# A minibinder on the helical face of a DUF4426 protein

The binder covers a helix and its neighbouring loops and strands on a DUF4426 domain-containing protein from Methylophaga sp. This surface has a nonpolar centre, rich in leucine, and a charged rim.

Target sequence: MNKSFLQSVLSIVILMMTFSAQAQALWGETTLGMTPSEVIKMVEGSYLNEEGDTLETGAKELVQLDDLRVIKELYNVKFYFIDDALTQVTLNLIKQRSFPLTLLVFQSLTDALSSKYGKPLSRKIDSIKRIKTADAYWLSDGTIIDLQVKAVDDDPTSLNITYQLHLDPQQKSSTDLENL

Starting binder, 74 residues: MNYAKIYMPDQPKDENIEFLEFLYDIFERRGNKELKKQVKRLLKIVKKLPDDADEEIMKAVRDAIASFATVALN

A model of the two together, with the target as the first chain:
Amino acid sequence: MNKSFLQSVLSIVILMMTFSAQAQALWGETTLGMTPSEVIKMVEGSYLNEEGDTLETGAKELVQLDDLRVIKELYNVKFYFIDDALTQVTLNLIKQRSFPLTLLVFQSLTDALSSKYGKPLSRKIDSIKRIKTADAYWLSDGTIIDLQVKAVDDDPTSLNITYQLHLDPQQKSSTDLENL
Amino acid sequence: MNYAKIYMPDQPKDENIEFLEFLYDIFERRGNKELKKQVKRLLKIVKKLPDDADEEIMKAVRDAIASFATVALN
Repeated sequence: MNKSFLQSVLSIVILMMTFSAQAQALWGETTLGMTPSEVIKMVEGSYLNEEGDTLETGAKELVQLDDLRVIKELYNVKFYFIDDALTQVTLNLIKQRSFPLTLLVFQSLTDALSSKYGKPLSRKIDSIKRIKTADAYWLSDGTIIDLQVKAVDDDPTSLNITYQLHLDPQQKSSTDLENL
Repeated sequence: MNYAKIYMPDQPKDENIEFLEFLYDIFERRGNKELKKQVKRLLKIVKKLPDDADEEIMKAVRDAIASFATVALN
């Protein structure tokens, strides 16, 4: 009797741990829905930044990590939260260069990300009026990884890598129509 | 990819060096030993050039960098 109950409880605990192991990954060891305190404990060297920016989605940067080395470049990492729940992580290249030089950083990252996640779902380099861009993205286990380069006129070029939940509108539409 | 979209003319010598250093790393990570060696040789030449190197020489350097960059981006 006690052995059967203990086996059932142990199975429930193992199943709960399995569900936790399937939490939606974002970047590194961070997962969707972590609190700012959990991110700070998980990410060595990160700190609370209450003066962080706010995205148009309303997500607020509350945690930052400075000077993260990725390959041979340094990035500031910004962690964004809605209602104290992690929704997005963005790596921002610190050293700003011209667009042609930044394209070589973009290509190094594209090669590395492709080695990890396979061929990008899209890769484009565009110039429309005074705006120059390079974009690539991958899908990994429900997380979109979006590598973006942008230059306006002759301004210093920005580069960032964004990790966030991917919502597939086509998949949502199919689910909604299934019972019709 | 058009190499003119990748490389701006009249870049300072330090920027040409940085271009070649990025190209070296790209070809090294891809295991392209031949292009890696060619980039390294050009990098050594550029590092030895005087600040007032002849414009014909500097144009040849920029053209070579653009050719390497075109390969790297494809």

The binder's second helix lies across target Leu101, Leu104 and Val105, with salt bridges to target Lys72, Lys95, Arg97 and Asp111. All structures and binding outcomes here are computed, not measured. Each mutant is compared with the parent sequence, the best design so far, and its edits carry forward only if it improves on that parent.

## The nonpolar centre and its flanks

Problem: What's the likely effect of Y7W with I26H?

Solution: A large loss in predicted binding. Binder Ile26 rests against target Leu104, whereas His26 only grazes target Gln107 and Asp111. Binder position 7 skims target Pro100 either way, so the lost nonpolar contact is the more plausible cause.

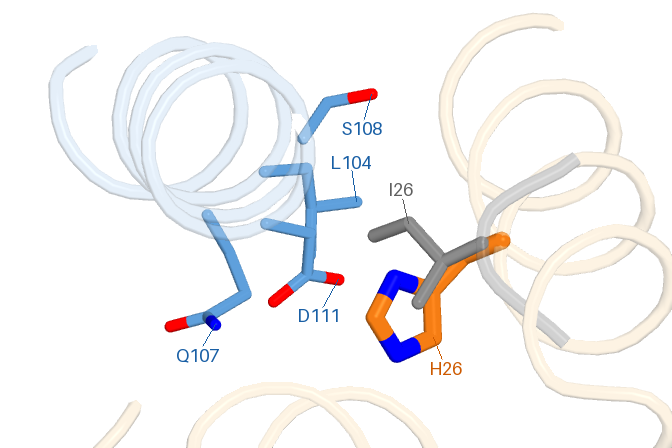
I26H near target Leu104, Gln107, Ser108 and Asp111, with the old side chain gray, the new one orange and target residues blue. Dashes in these pictures mark polar contacts in a single prediction; the text goes by what most predictions agree on, which may be fewer bonds.

Problem: Do M1Q and K5H affect how the binder holds the target?

Solution: They don't appear to in the prediction. Binder Met1 lies against target Ile125, while Gln1 finds no lasting partner, nor does either residue at position 5. Binder Ile6 gains contact with target Leu103, which may compensate.

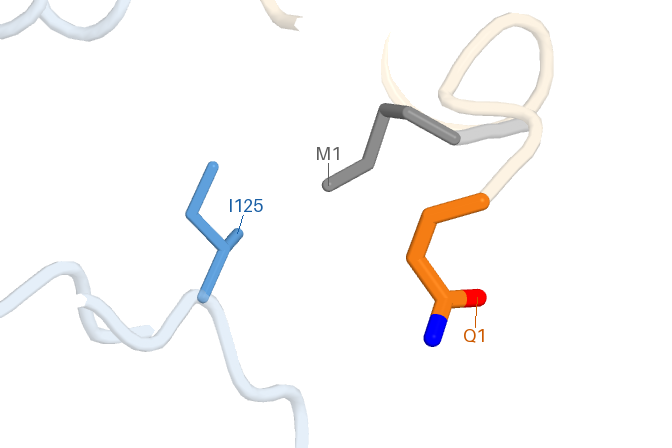
M1Q beside target Ile125.

Problem: Is E15M with L73Y an upgrade over the parent sequence?

Solution: No, it's a steep predicted downgrade. In the parent, binder Glu15 touches target Leu101, and binder Leu73 meets target Leu103 and Gln107, with a backbone hydrogen bond to Arg123. The mutant cannot be placed reliably on the target, so contacts cannot show which edit matters.

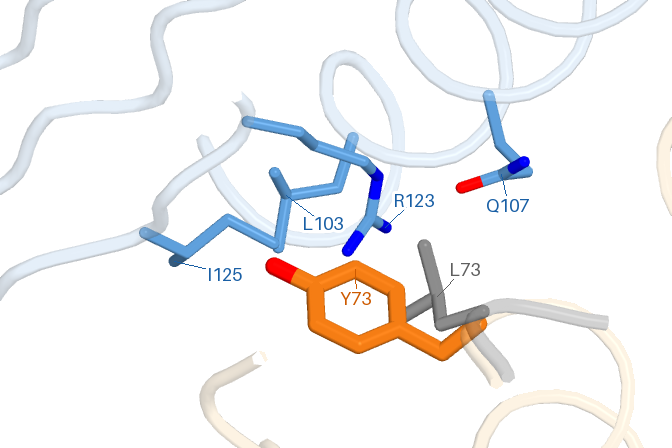
L73Y with target Leu103, Gln107, Arg123 and Ile125.

Problem: Would F19W and I26Y tighten or loosen the grip?

Solution: They are predicted to loosen it greatly. Binder Trp19 keeps target Leu101 and Leu104 but trades Pro100 for Arg97. Binder Tyr26 leaves target Leu104 for Ser108 and a hydrogen bond to Gln107. The binder shifts, its Glu15 pairing with target Lys95 while its Glu18 loses target Arg97 and Leu101. The larger side chains may not fit the original arrangement.

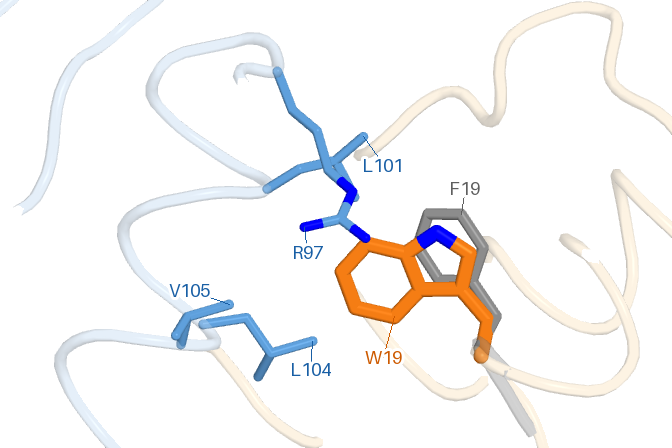
F19W near target Arg97, Leu101, Leu104 and Val105, with the old binder laid onto the new pose.

## Around target Asp111

Problem: What should we expect from I6M with R30Y?

Solution: A large drop in modelled binding. Binder Arg30's salt bridge to target Asp111 gives way to Tyr30 hydrogen bonds with target Gln107 and Asp111. Binder Met6 loses Ile6's faint touch on target Pro100 and Leu103. Since binder Arg29 takes over the salt bridge, the contacts don't fully explain the drop.

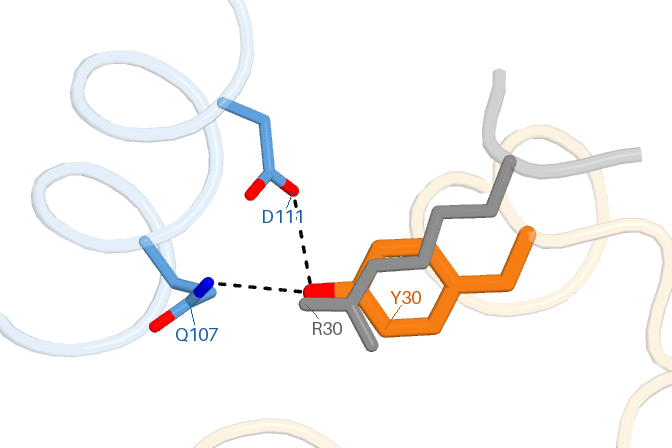
R30Y facing target Gln107 and Asp111.

Problem: Do I6E and R29F change binding?

Solution: They seem to: predicted binding improves, and both edits enter the parent sequence. Binder Arg29 only brushes target Ile71, but Phe29 lies on target Asp111, Ala112 and Ser115, and binder Ile26 adds target Gln107 and Ser108. Binder Glu6 stays marginal, now near target Ser127. Covering more of the target helix with a flat ring probably helps, though neither edit is tested alone.

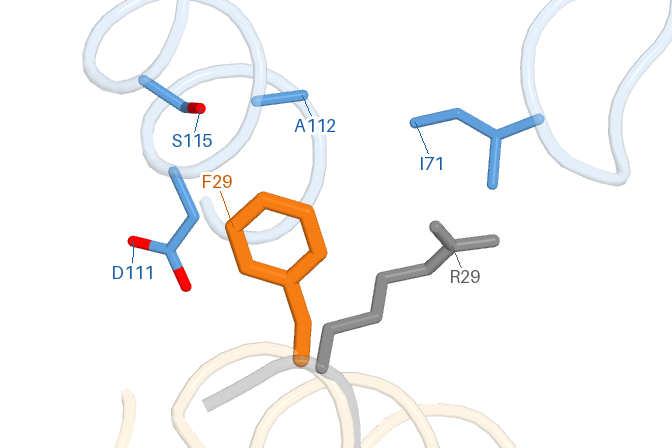
R29F with target Ile71, Asp111, Ala112 and Ser115.

## The charged rim and the patch beside it

Problem: Is E18D with I26V an upgrade?

Solution: No, it's a large computed downgrade. The shorter binder Asp18 keeps its salt bridge to target Arg97 but loses Lys95. Binder Val26 hardly reaches target Leu104 and Ser108, where Ile26 sits snugly. Each side chain loses a carbon, and either could fall short.

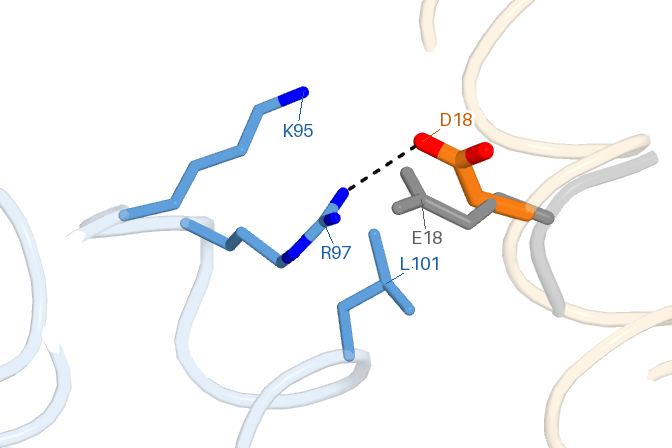
E18D near target Lys95, Arg97 and Leu101.

Problem: Would E18R and F22H tighten or loosen the hold?

Solution: Loosen it sharply, by prediction. Binder Arg18 pairs with target Glu73 and the Lys72 backbone, but forfeits the bridges to Lys95 and Arg97 and brings positive charge close to the latter. Binder His22 hydrogen-bonds to target Glu73 but lacks Phe22's contacts with target Arg97 and Leu101. Repulsion and poorer nonpolar cover may both contribute.

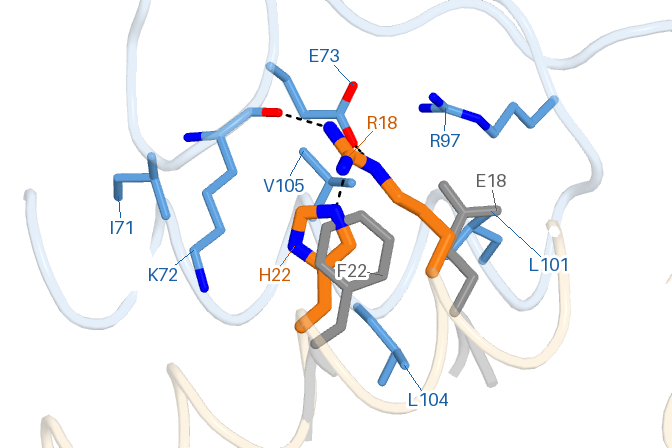
F22H and E18R among target Lys72, Glu73, Arg97, Leu101, Leu104 and Val105.

Problem: What's the likely effect of Y7D with E18D?

Solution: No real change in predicted binding. In this parent, binder Tyr7 lies against target Phe99, Ile125, Ser127 and Lys132, all lost with Asp7. Binder Asp18 keeps only target Leu101, without salt bridges. The contacts don't explain this tolerance, but it points to I26V as the likelier liability in the earlier E18D mutant.

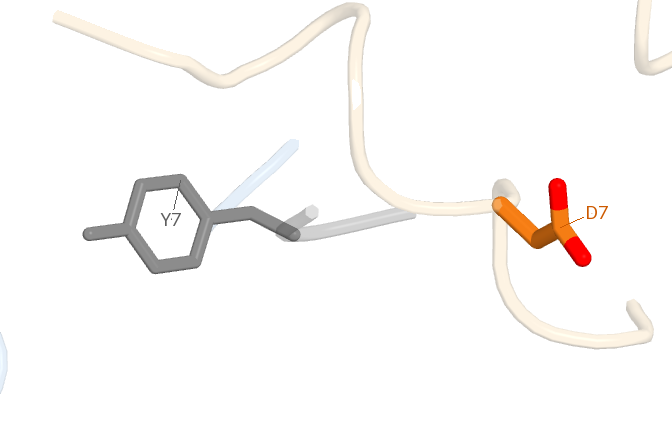
Y7D, with the old binder laid onto the new pose.

Problem: Do F22L and R30N affect binding?

Solution: They seem to: modelled binding weakens. Binder Leu22 retains target Leu104 and Val105 but gives up Glu73, Arg97 and Leu101. Binder Asn30 offers target Asp111 a neutral hydrogen bond in place of a salt bridge. Either loss could matter.

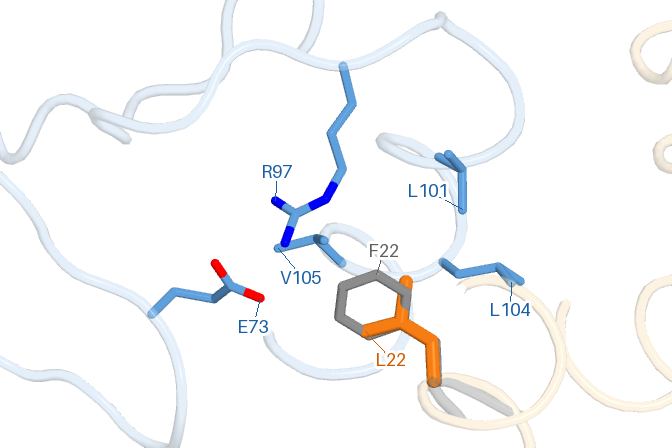
F22L with target Glu73, Arg97, Leu101, Leu104 and Val105.

## Along both sides of the target helix

Problem: Is M8L with A72N a step up from the parent sequence?

Solution: No, it's predicted to be a long step down. Binder Leu8 keeps little of Met8's contact with target Pro100. Binder Asn72 skims target Gln107, as Ala72 does, and also Leu104. Binder Ile26 loses target Ser108 and binder Phe29 loses target Ala112, suggesting that peripheral edits can unsettle the second helix.

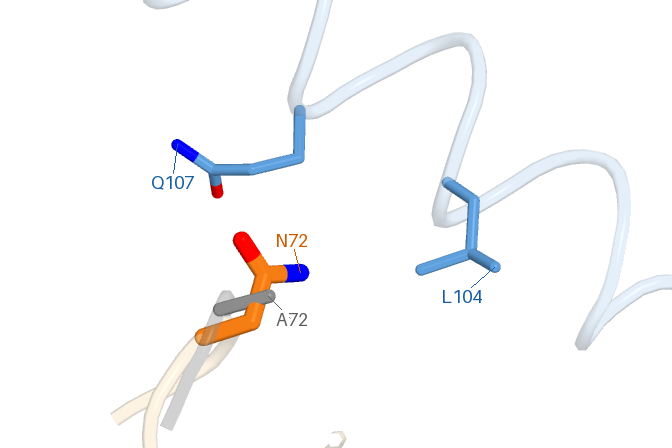
A72N beside target Leu104 and Gln107.

Problem: Would F22Y and D25P tighten or loosen the grip?

Solution: The computed grip is far looser. Binder Tyr22 keeps Phe22's nonpolar partners and hydrogen-bonds to target Glu73, while binder Pro25 loses Asp25's salt bridge to target Lys72. Proline also lacks the backbone hydrogen that a helix needs, making it the stronger suspect.

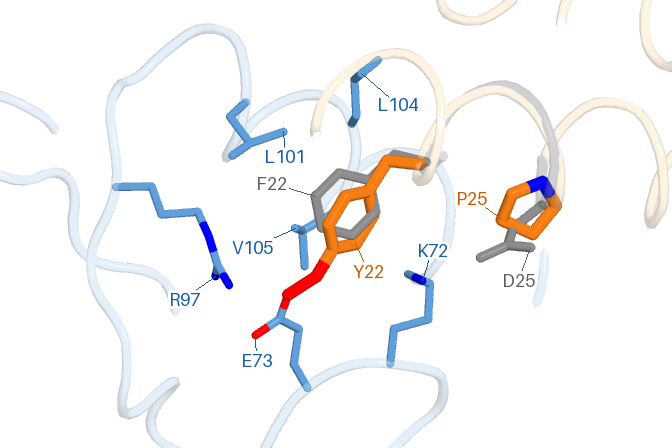
F22Y and D25P near target Lys72, Glu73, Leu101, Leu104 and Val105.

Problem: What's the likely result of Y7F with F19A?

Solution: A predicted gain in binding, so both edits carry forward. Without the hydroxyl, binder Phe7 keeps target Phe99 and Lys132 and exchanges Ile125 and Ser127 for Pro100 and Leu103, a plausible home for a nonpolar ring. Binder Ala19 largely gives up Phe19's contacts with target Pro100, Leu101 and Leu104, and binder Glu18 loses target Leu101. Alanine might relieve crowding, but the credit cannot be divided.

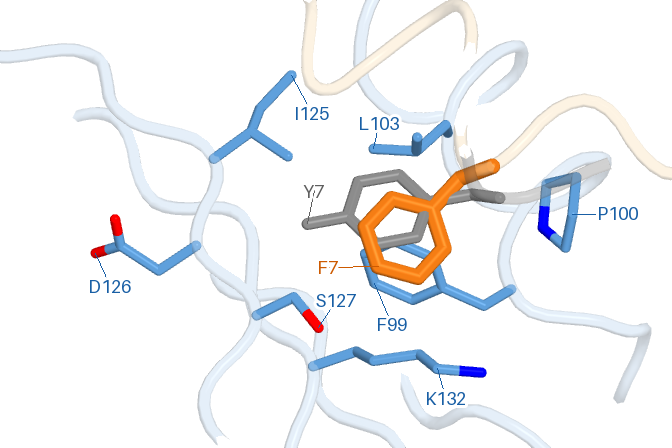
Y7F among target Phe99, Pro100, Leu103, Ile125, Ser127 and Lys132.

Problem: Do F22L and Q38A alter binding?

Solution: They seem to: computed binding improves, and both join the parent sequence. Binder Leu22 keeps target Leu104 and Val105 while releasing Glu73 and Arg97. Binder position 38, in the third helix, has no stable target partner before or after. Elsewhere, binder Met1 meets target Ile125 and binder Glu6 forms a salt bridge with target Lys132. The earlier F22L setback may therefore reflect R30N or the different parent.

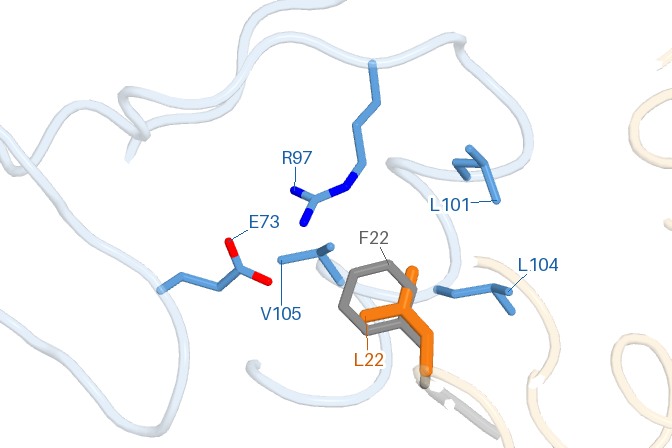
F22L beside target Glu73, Arg97, Leu101, Leu104 and Val105.

Problem: Is M1Q with I26A an upgrade?

Solution: No, it's a severe predicted downgrade. Binder Ala26 loses target Leu104 and Gln107 and scarcely reaches Ser108, while binder Gln1 only grazes target Ile125. Other contacts rearrange, including a new salt bridge from binder Glu28 to target Lys72. Because an earlier mutant tolerates M1Q, shrinking Ile26 is the likelier cause.

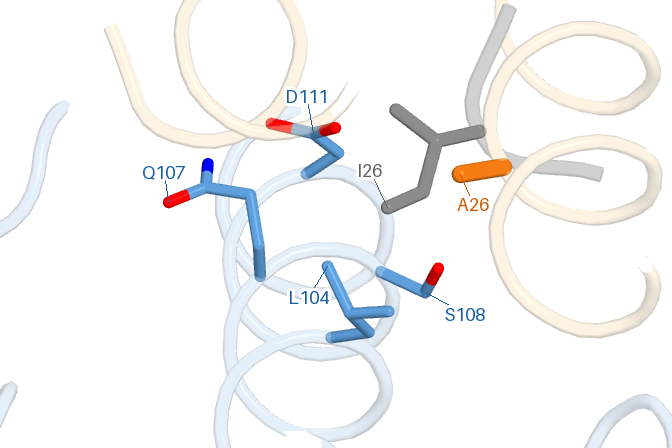
I26A with target Leu104, Gln107, Ser108 and Asp111.

## The binder's first helix and nearby charges

Problem: Would E6D and E18D tighten or loosen the hold?

Solution: Neither, the prediction suggests. Binder Asp6 loses Glu6's salt bridge to target Lys132, while binder Asp18 keeps those to target Lys95 and Arg97. Binder Tyr3 gains target Leu103. The lost bridge appears dispensable, or is offset.

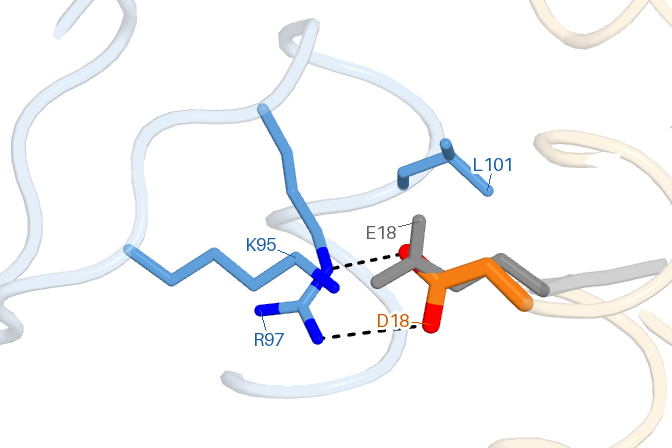
E18D facing target Lys95, Arg97 and Leu101.

Problem: What's the likely effect of K5E with P12S?

Solution: No real change in expected binding. Neither binder position engages the target steadily, before or after. Binder Glu6 loses its salt bridge to target Lys132, again suggesting that this pairing adds little.

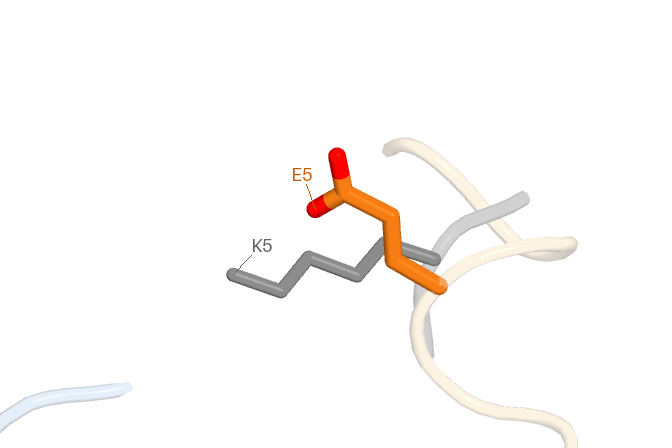
K5E on the binder.

## The whole interface

The best design carries I6E, Y7F, F19A, F22L, R29F and Q38A. It is predicted to bind far better than the start, with a confidently modelled interface.

Final sequence: MNYAKEFMPDQPKDENIEALELLYDIFEFRGNKELKKAVKRLLKIVKKLPDDADEEIMKAVRDAIASFATVALN

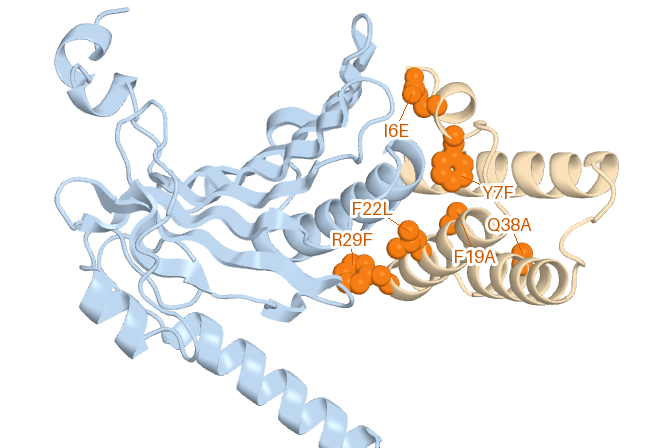
The final complex, with the target pale blue, the binder pale orange and side chains that differ from the start as orange spheres.

The predictions favor a binder whose second helix lays nonpolar side chains along the target helix. Binder Leu22, Leu23 and Ile26 surround target Leu104, and binder Phe29 extends the cover to target Ala112 and Ser115. Isoleucine looks best suited to position 26: every mutant replacing it, with histidine, tyrosine, valine or alanine, fares far worse, though each carries another edit. Bulk is not always needed, since the best design has alanine at 19 and leucine at 22.

At the edges, the favored design sets binder Phe7 against target Pro100 and binder Leu73 against target Leu103 and Gln107. Its charges complement the rim: an acid at binder 18 for target Lys95 and Arg97, binder Asp25 for target Lys72, and binder Arg30 for target Asp111. Binder positions 1, 5 and 12 seem more forgiving.

With the caution that edits come in pairs, the predictions argue against proline within the second helix, positive charge at binder 18, tryptophan at 19, histidine at 22, replacing Arg30, and disturbing binder Met8, Glu15, Ala72 or Leu73.